Design review of a minibinder against a Burkholderiales transcriptional regulator

The site on this target, a transcriptional regulator from Burkholderiales, posed a problem of mixed chemistry. Its helices and loops placed positively charged arginine and lysine side chains alongside polar threonines and glutamines, a tyrosine and several aliphatic residues. A binder had to cover the nonpolar surface while providing partners for any polar groups it shielded from water.

The target sequence, which may be one domain of the protein: MQAPANGPSSGGLPDLYAEPGHLIRRAHQTAVAVFYEVQGRQVTPVQYAILRALFEHPGIDQVTLAGLVDLDTSTAADIAVRLEQKGWIVRERLPRRQRSLFLTEDGRGVLLAMLQRADAMSRQLLQPLEADEQAELMRLLRKFLRWPSQTEAALRDNP

The starting design, a helical minibinder of 84 residues: SDEVERIIKEAFEWYSKFYNNGDMEGLRKFRDYIIEHGLPVHPELMKVAKEKYKKMEEEGAPEKDLEEFSFFIDMILDIKATNQ

This is the structural model for those sequences.
């Protein structure tokens, strides 16, 4: 299926499909739908991102977590409360009153089961593209987003 | 557009049947609409949803219904988080 390549080319008025913000919005909604189709309705996309962040970076604090998942601190905290209520994460005090975040054994189990479906999720999302197009899209998205984020880059680089 | 407004109104009618009458199918249709199309989430929806959940607990709603609605609340929080 082609994008509506036959959409109006109105001369002086830009086609909505030429606006990257619109395309990104549509791509995001497609990714959300694919996520729920593949992973079911027990974990949301942001909850999944938080579980992955804690799997890769156990013991980070709330501010660092919010930066990794690109949310303001209060919003990330609200979602973390939901994950704690499910028994999937814990908050532990550090000597300096910081709270460190960790996956529980149950949270790790939930994440690992979802990771087994991650390839299927990616394949379904990118299925309309040929393999070389999929690789180029990923390269361009990382470049556009300046990936990795500043928070993630700082965690990987120990000064 | 007018078509988008009509579809949004239909989606909220499904939620209203759940909210006012306990129709879990209404909740599921609203949830599925949100998953397919997205929807801006008004801050009051979260407050009202949490109040409804508490009331369902107090009234002894089936555990399956509580779990489904709890996931809906998680989904709304996700949307709020990503659409700020």
């Amino acid at each position: 299926m082609q994008a509506p390549a036959n959409g109006p080319s109105s001369g002086g008025l830009p086609d909505l499909y030429a606006e990257p913000g619109h395309l990104i919005r549509r791509a995001h909604q497609t990714a959300v739908a694919v996520f729920y189709e593949v992973q079911g309705r027990q974990v949301t996309p942001v909850q999944y991102a938080i579980l992955r962040a804690l799997f890769e970076h156990p013991g980070i604090d709330q501010v660092t977590l919010a930066g990794l998942v690109d949310l303001d601190t209060s919003t990330a905290a609200d979602i973390a409360v939901r994950l704690e209520q499910k028994g999937w994460i814990v908050r532990e005090r550090l000597p300096r009153r910081q709270r460190s975040l960790f996956l529980t054994e149950d949270g790790r189990g939930v994440l690992l089961a979802m990771l087994q479906r991650a390839d299927a999720m990616s394949r379904q999302l990118l299925q309309p593209l040929e393999a070389d197009e999929q690789a180029e899209l990923m390269r361009l998205l990382r470049k556009f987003l300046r990936w990795p984020s500043q928070t993630e880059a700082a965690l990987r680089d120990n000064p | 557009s007018d078509e988008v407004e009509r579809i949004i109104k239909e989606a909220f009618e499904w939620y209203s049947k759940f909210y006012n009458n306990g129709d879990m199918e209404g909740l599921r249709k609203f949830r599925d609409y949100i998953i397919e199309h997205g929807l801006p989430v008004h801050p009051e929806l979260m407050k009202v949803a949490k109040e409804k959940y508490k009331k369902m607990e107090e009234e002894g709603a089936p555990e399956k219904d509580l779990e489904e609605f709890s996931f809906f609340i998680d989904m709304i929080l996700d949307i709020k988080a990503t659409n700020q």

All structures and binding outcomes described here were computed by a model, and none was measured. Each variant was made from the working design, meaning the best design up to that point, and compared with it.

Lys80Tyr replaced a lysine in binder helix 4 that only grazed target Asp78. The variant was predicted to bind less strongly than the working design. The tyrosine found no lasting partner on the target. Even a loosely placed lysine may have offered some attraction to the nearby carboxylate, which a neutral ring could not supply.

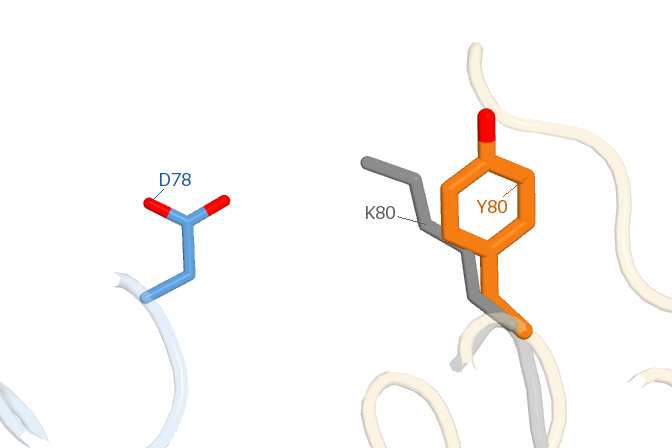
Lys80Tyr near target Asp78, with the old side chain in gray, the new one in orange and target residues in blue. Throughout, dashed lines are the polar contacts of just the one model drawn; the text counts only contacts that most of the models share.

Glu36Gln removed the charge from a residue in binder helix 2 that brushed target Gln29. With it in place, the binder appeared to match the working design in predicted binding, and the mutation was not kept. The glutamine lay in marginal contact with target Gln29 and Ala33, and charge seemed to matter little at this edge of the interface.

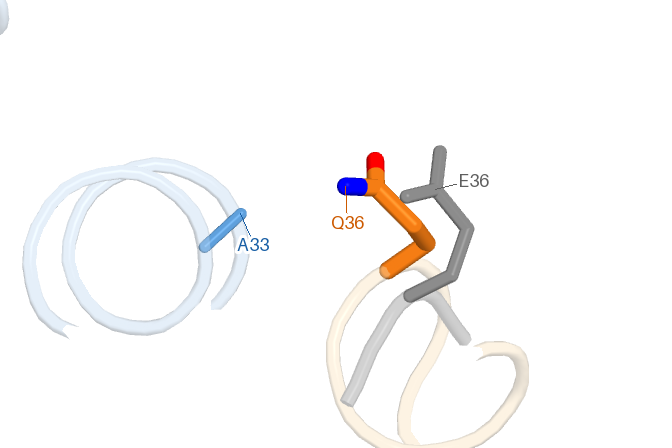
Glu36Gln near target Ala33.

Asp78Met changed the binder's own Asp78, in helix 4, which sat against target Thr44 and Val46 and hydrogen-bonded to Thr44 and the backbone of Val46. The model expected binding to fall. Methionine rested on target Val32, Thr44, Pro45 and Val46, but the hydrogen bonds were gone. Elsewhere, target Arg41 left binder Arg31 and Asp32 for binder Phe18 and Tyr19, and Phe18 also met target Tyr36. The wider nonpolar contact probably did not pay for covering polar groups without a partner.

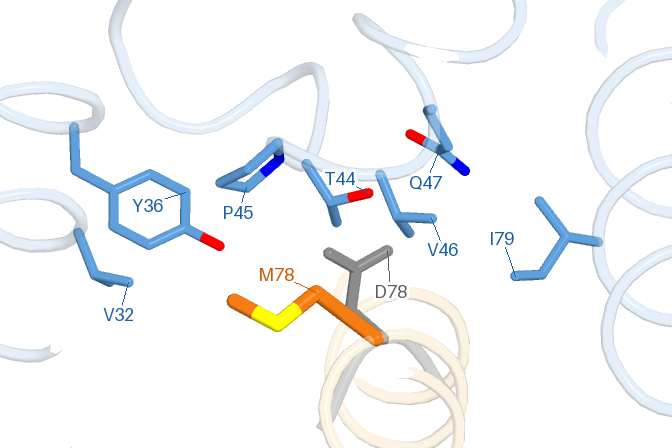
Binder Asp78Met among target Val32, Thr44, Pro45 and Val46.

His37Tyr altered a residue in binder helix 2 that only skimmed target Gln29. In the prediction, the variant seemed to bind about as strongly as the working design, which stayed unchanged. Tyrosine made the same faint contact, and the backbone hydrogen bond between binder Ile35 and target Gln29 disappeared at no evident cost.

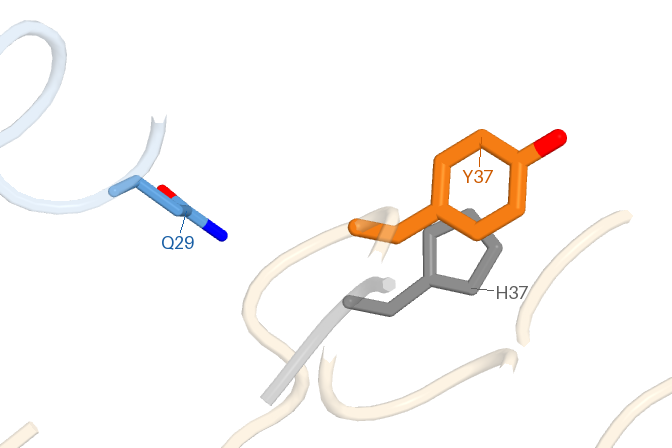
His37Tyr beside target Gln29.

Phe71Asn put a small amide in binder helix 4, where the phenyl ring had lain against target Tyr36 and the loop of Arg41, Gln42, Val43 and Thr44. The modelled binder appeared to match the working design, and phenylalanine was retained. Asparagine made only glancing contacts with target Arg41, Gln42, Arg82 and Lys86, while binder Met75 came to rest on target Tyr36. That new contact may have compensated, or the ring may have contributed less than its broad footprint suggested.

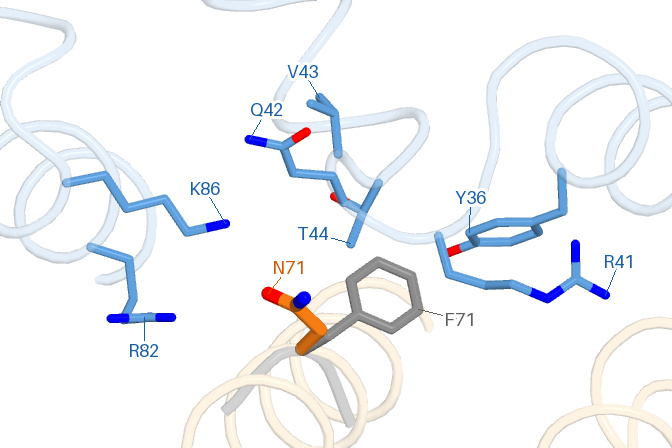
Phe71Asn with target Tyr36, the loop from Arg41 to Thr44, Arg82 and Lys86.

Asp32Glu added a methylene to an acidic side chain in binder helix 2 that formed a salt bridge with target Arg41. The model expected binding to rise, and this variant became the working design. Glu32 itself had no stable contact with the target. Target Arg41 instead lay against binder Phe18 and made a backbone hydrogen bond with binder Tyr19, and Phe18 also reached target Tyr36. Binder Arg31 no longer crowded the like-charged Arg41, and binder Ile35 lost its hydrogen bond to target Gln29. The gain plausibly came from relieved repulsion and the recruitment of binder helix 1. A similar rearrangement had accompanied Asp78Met, where the lost hydrogen bonds may have outweighed it.

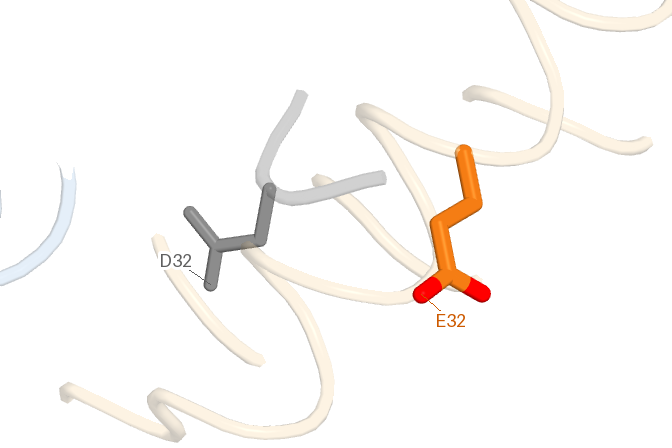
Asp32Glu, with the earlier binder laid onto the new pose and no target residue near enough to be drawn.

Phe71Tyr, made with Glu32 now present, added a hydroxyl to the binder ring that contacted target Tyr36 and the loop from Arg41 to Thr44. The variant was predicted to bind less strongly than the working design. Of those partners, tyrosine kept only Gln42, although binder Arg31 gained contact with target Val32. Since the smaller, polar asparagine had been tolerated earlier, the trouble was more likely the added length of a rigid side chain than polarity alone.

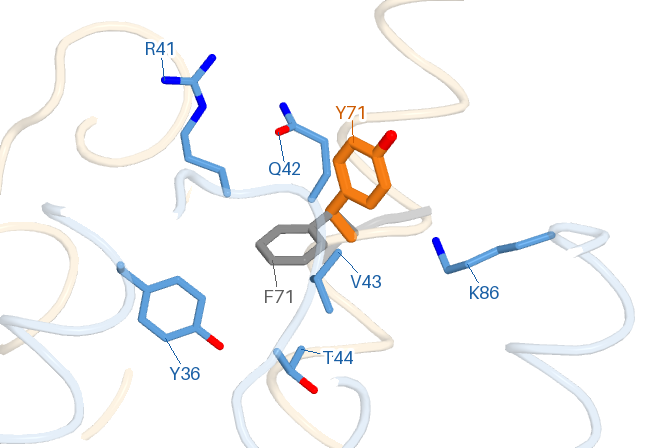
Phe71Tyr with target Tyr36, the loop from Arg41 to Thr44, and Lys86.

Ala81Trp introduced an indole near the end of binder helix 4, where a methyl group had nestled against target Val46 and Leu71. With it in place, the binder appeared to underperform the working design by a wide margin in the prediction. Tryptophan lay on target Thr75, Asp78 and Ile79 instead. Binder Leu77 lost contact with target Arg82, while binder Arg31 picked up target Val32. The indole probably could not fit the alanine's niche and disturbed the seating of the helix.

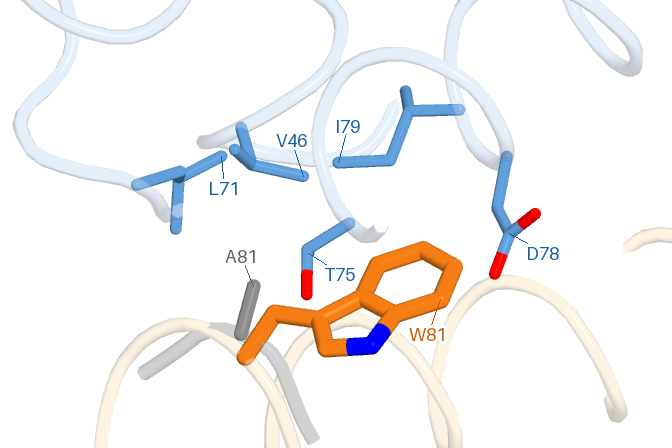
Ala81Trp among target Val46, Leu71, Thr75, Asp78 and Ile79.

Ala81Val placed a branched side chain at the same contact with target Val46 and Leu71. The model expected binding to fall. Valine kept both partners and added target Thr75, but binder Leu77 again parted from target Arg82. The penalty was milder than with tryptophan, which suggested limited room here, and valine's weaker preference for helices may also have counted.

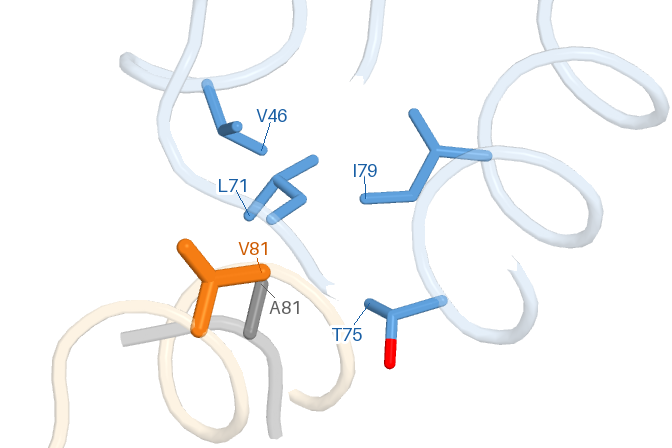
Ala81Val among target Val46, Leu71, Thr75 and Ile79.

Asp74Trp replaced an aspartate in binder helix 4 that formed salt bridges with target Arg82 and Lys86 and lay hydrogen-bonded against target Gln47. The variant was predicted to bind far less strongly than the working design. The model could not place it reliably on the target, so no new contacts could be assigned. Loss of the charge pairing and added bulk were both plausible causes.

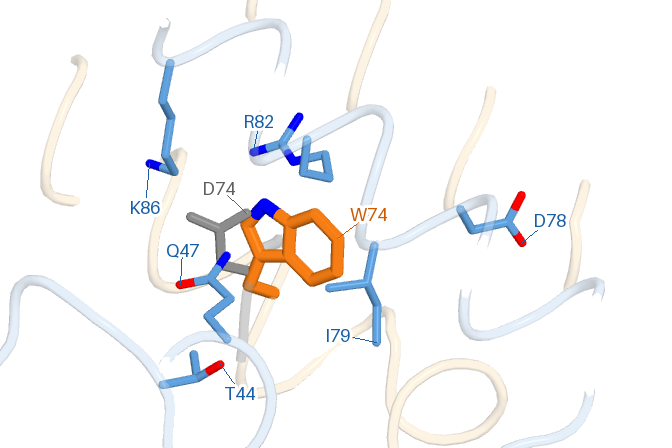
Asp74Trp laid onto the working design's pose, with target Thr44, Gln47, Asp78, Ile79, Arg82 and Lys86.

Asp74Pro exchanged the same partner of target Gln47, Arg82 and Lys86 for a cyclic residue. With proline in place, the modelled binder appeared to fall far short of the working design. Its position on the target was again uncertain. Proline removed the carboxylate and, lacking a backbone amide hydrogen, may also have distorted the helix.

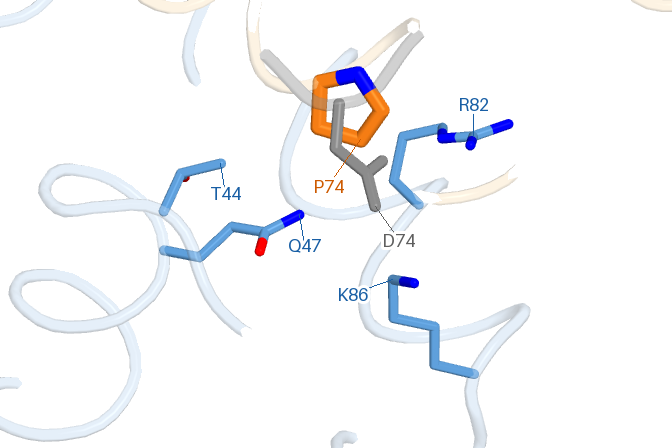
Asp74Pro laid onto the working design's pose, with target Thr44, Gln47, Arg82 and Lys86.

Asp74Ser offered a small, neutral hydroxyl where the aspartate had engaged target Gln47, Arg82 and Lys86. The model expected binding to fall steeply. The binder shifted on the target, and serine made only fleeting contact with target Thr44, Gln47 and Arg82. Serine had neither tryptophan's bulk nor proline's backbone constraint, so the missing carboxylate was the simplest explanation for all three results.

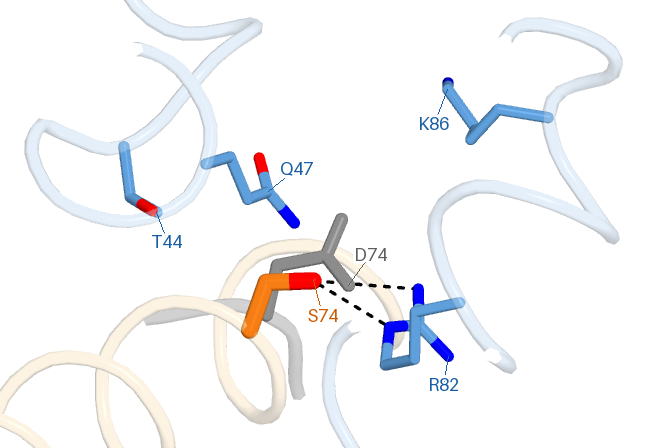
Asp74Ser with target Thr44, Gln47, Arg82 and Lys86.

Gly38Ala added a methyl group at a position in binder helix 2 that had no persistent contact with the target. The variant was predicted to bind more strongly than the working design and took its place, with Glu32 carried along. Alanine also stayed clear of the target, but binder Leu27 now met target Tyr36, and binder Arg31 hydrogen-bonded to target Gln29 and leaned on Val32. Binder Leu77 lost contact with target Arg82, so that loss alone was unlikely to explain the results at position 81. Alanine favors helices more than glycine does, and it may have steadied or repositioned helix 2.

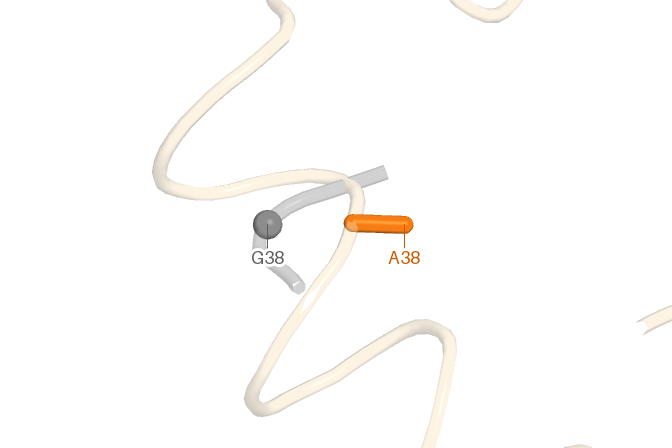
Gly38Ala, with the earlier binder laid onto the new pose and no target residue within drawing range.

Phe71Tyr was then made in the design carrying Glu32 and Ala38, where binder Phe71 still lay against target Tyr36 and the loop from Arg41 to Thr44. In the prediction, this binder appeared to underperform the working design. Tyrosine kept the loop contacts this time but again missed Tyr36. Binder Lys80 gained a hydrogen bond to target Thr75 and binder Ala81 regained target Val46, while binder Arg31 lost its bond to target Gln29. In both backgrounds, accommodating the hydroxyl seemed to cost more than the new contacts returned.

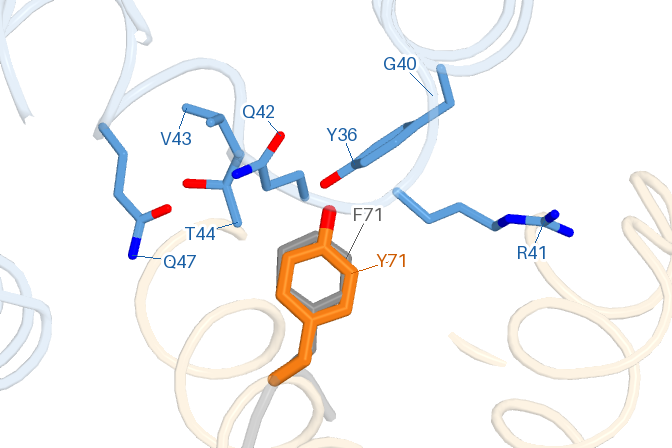
Phe71Tyr in the Ala38 background, with target Tyr36, Gly40 through Thr44, and Gln47.

Asp78Leu put a branched hydrocarbon in place of the binder aspartate that hydrogen-bonded to target Thr44 and the Val46 backbone. The model expected binding to fall sharply. Leucine touched target Thr44, Pro45 and Val46 without those bonds, and binder Arg31 lost its contacts with target Gln29 and Val32. Together with the methionine result, this suggested that the spot needed a hydrogen-bond acceptor. Backbone amides at the start of a helix, as at target Val46, often lack partners of their own and suit a carboxylate well.

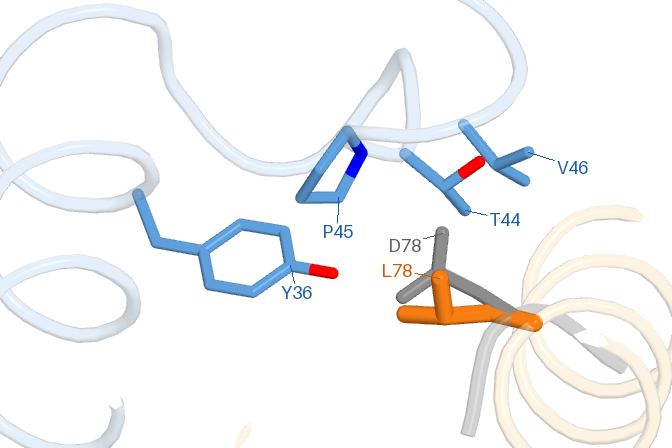
Binder Asp78Leu with target Tyr36, Thr44, Pro45 and Val46.

The best design overall carried Asp32Glu and Gly38Ala. It was predicted to bind far better than the starting design, and its interface was modelled with confidence.

Its sequence: SDEVERIIKEAFEWYSKFYNNGDMEGLRKFREYIIEHALPVHPELMKVAKEKYKKMEEEGAPEKDLEEFSFFIDMILDIKATNQ

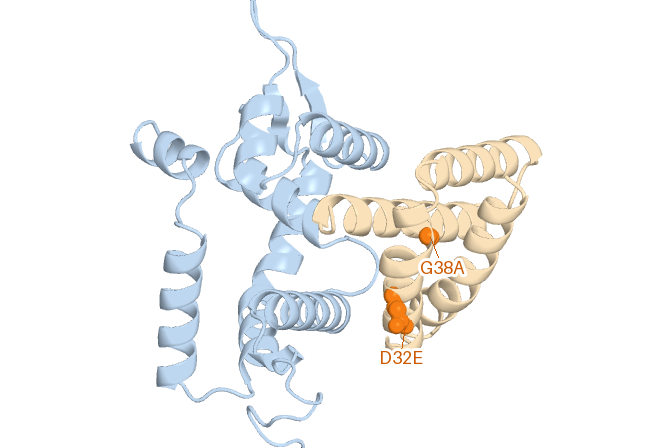
The final complex, with the target in pale blue, the binder in pale orange and the side chains introduced by Asp32Glu and Gly38Ala as orange spheres.

The predictions favored a binder anchored by two carboxylates on helix 4: Asp74, paired with target Arg82 and Lys86, and Asp78, hydrogen-bonded to target Thr44 and the Val46 backbone. Along that helix they preferred a small alanine at binder position 81, against target Leu71, and lysine over tyrosine at 80. Binder position 71 accepted phenylalanine or, in the starting background, asparagine. Binder Ser70 and Ile73 at target Arg82, Met75 at target Tyr36, and Leu77 at target Asp78 and Ile79 completed this face, though none was varied.

The rest of the modelled interface came from binder Phe18, Tyr19, Met24, Leu27 and Arg31, also unvaried, spread over target Gln29, Val32, Ala33, Tyr36 and Arg41. Here the predictions favored glutamate at binder position 32 and alanine at 38, which apparently helped by arranging other residues, and were indifferent to the mutations tried at 36 and 37. They argued against removing the charge at binder position 74, placing a hydrophobic side chain at 78, enlarging 81 or using tyrosine at 71.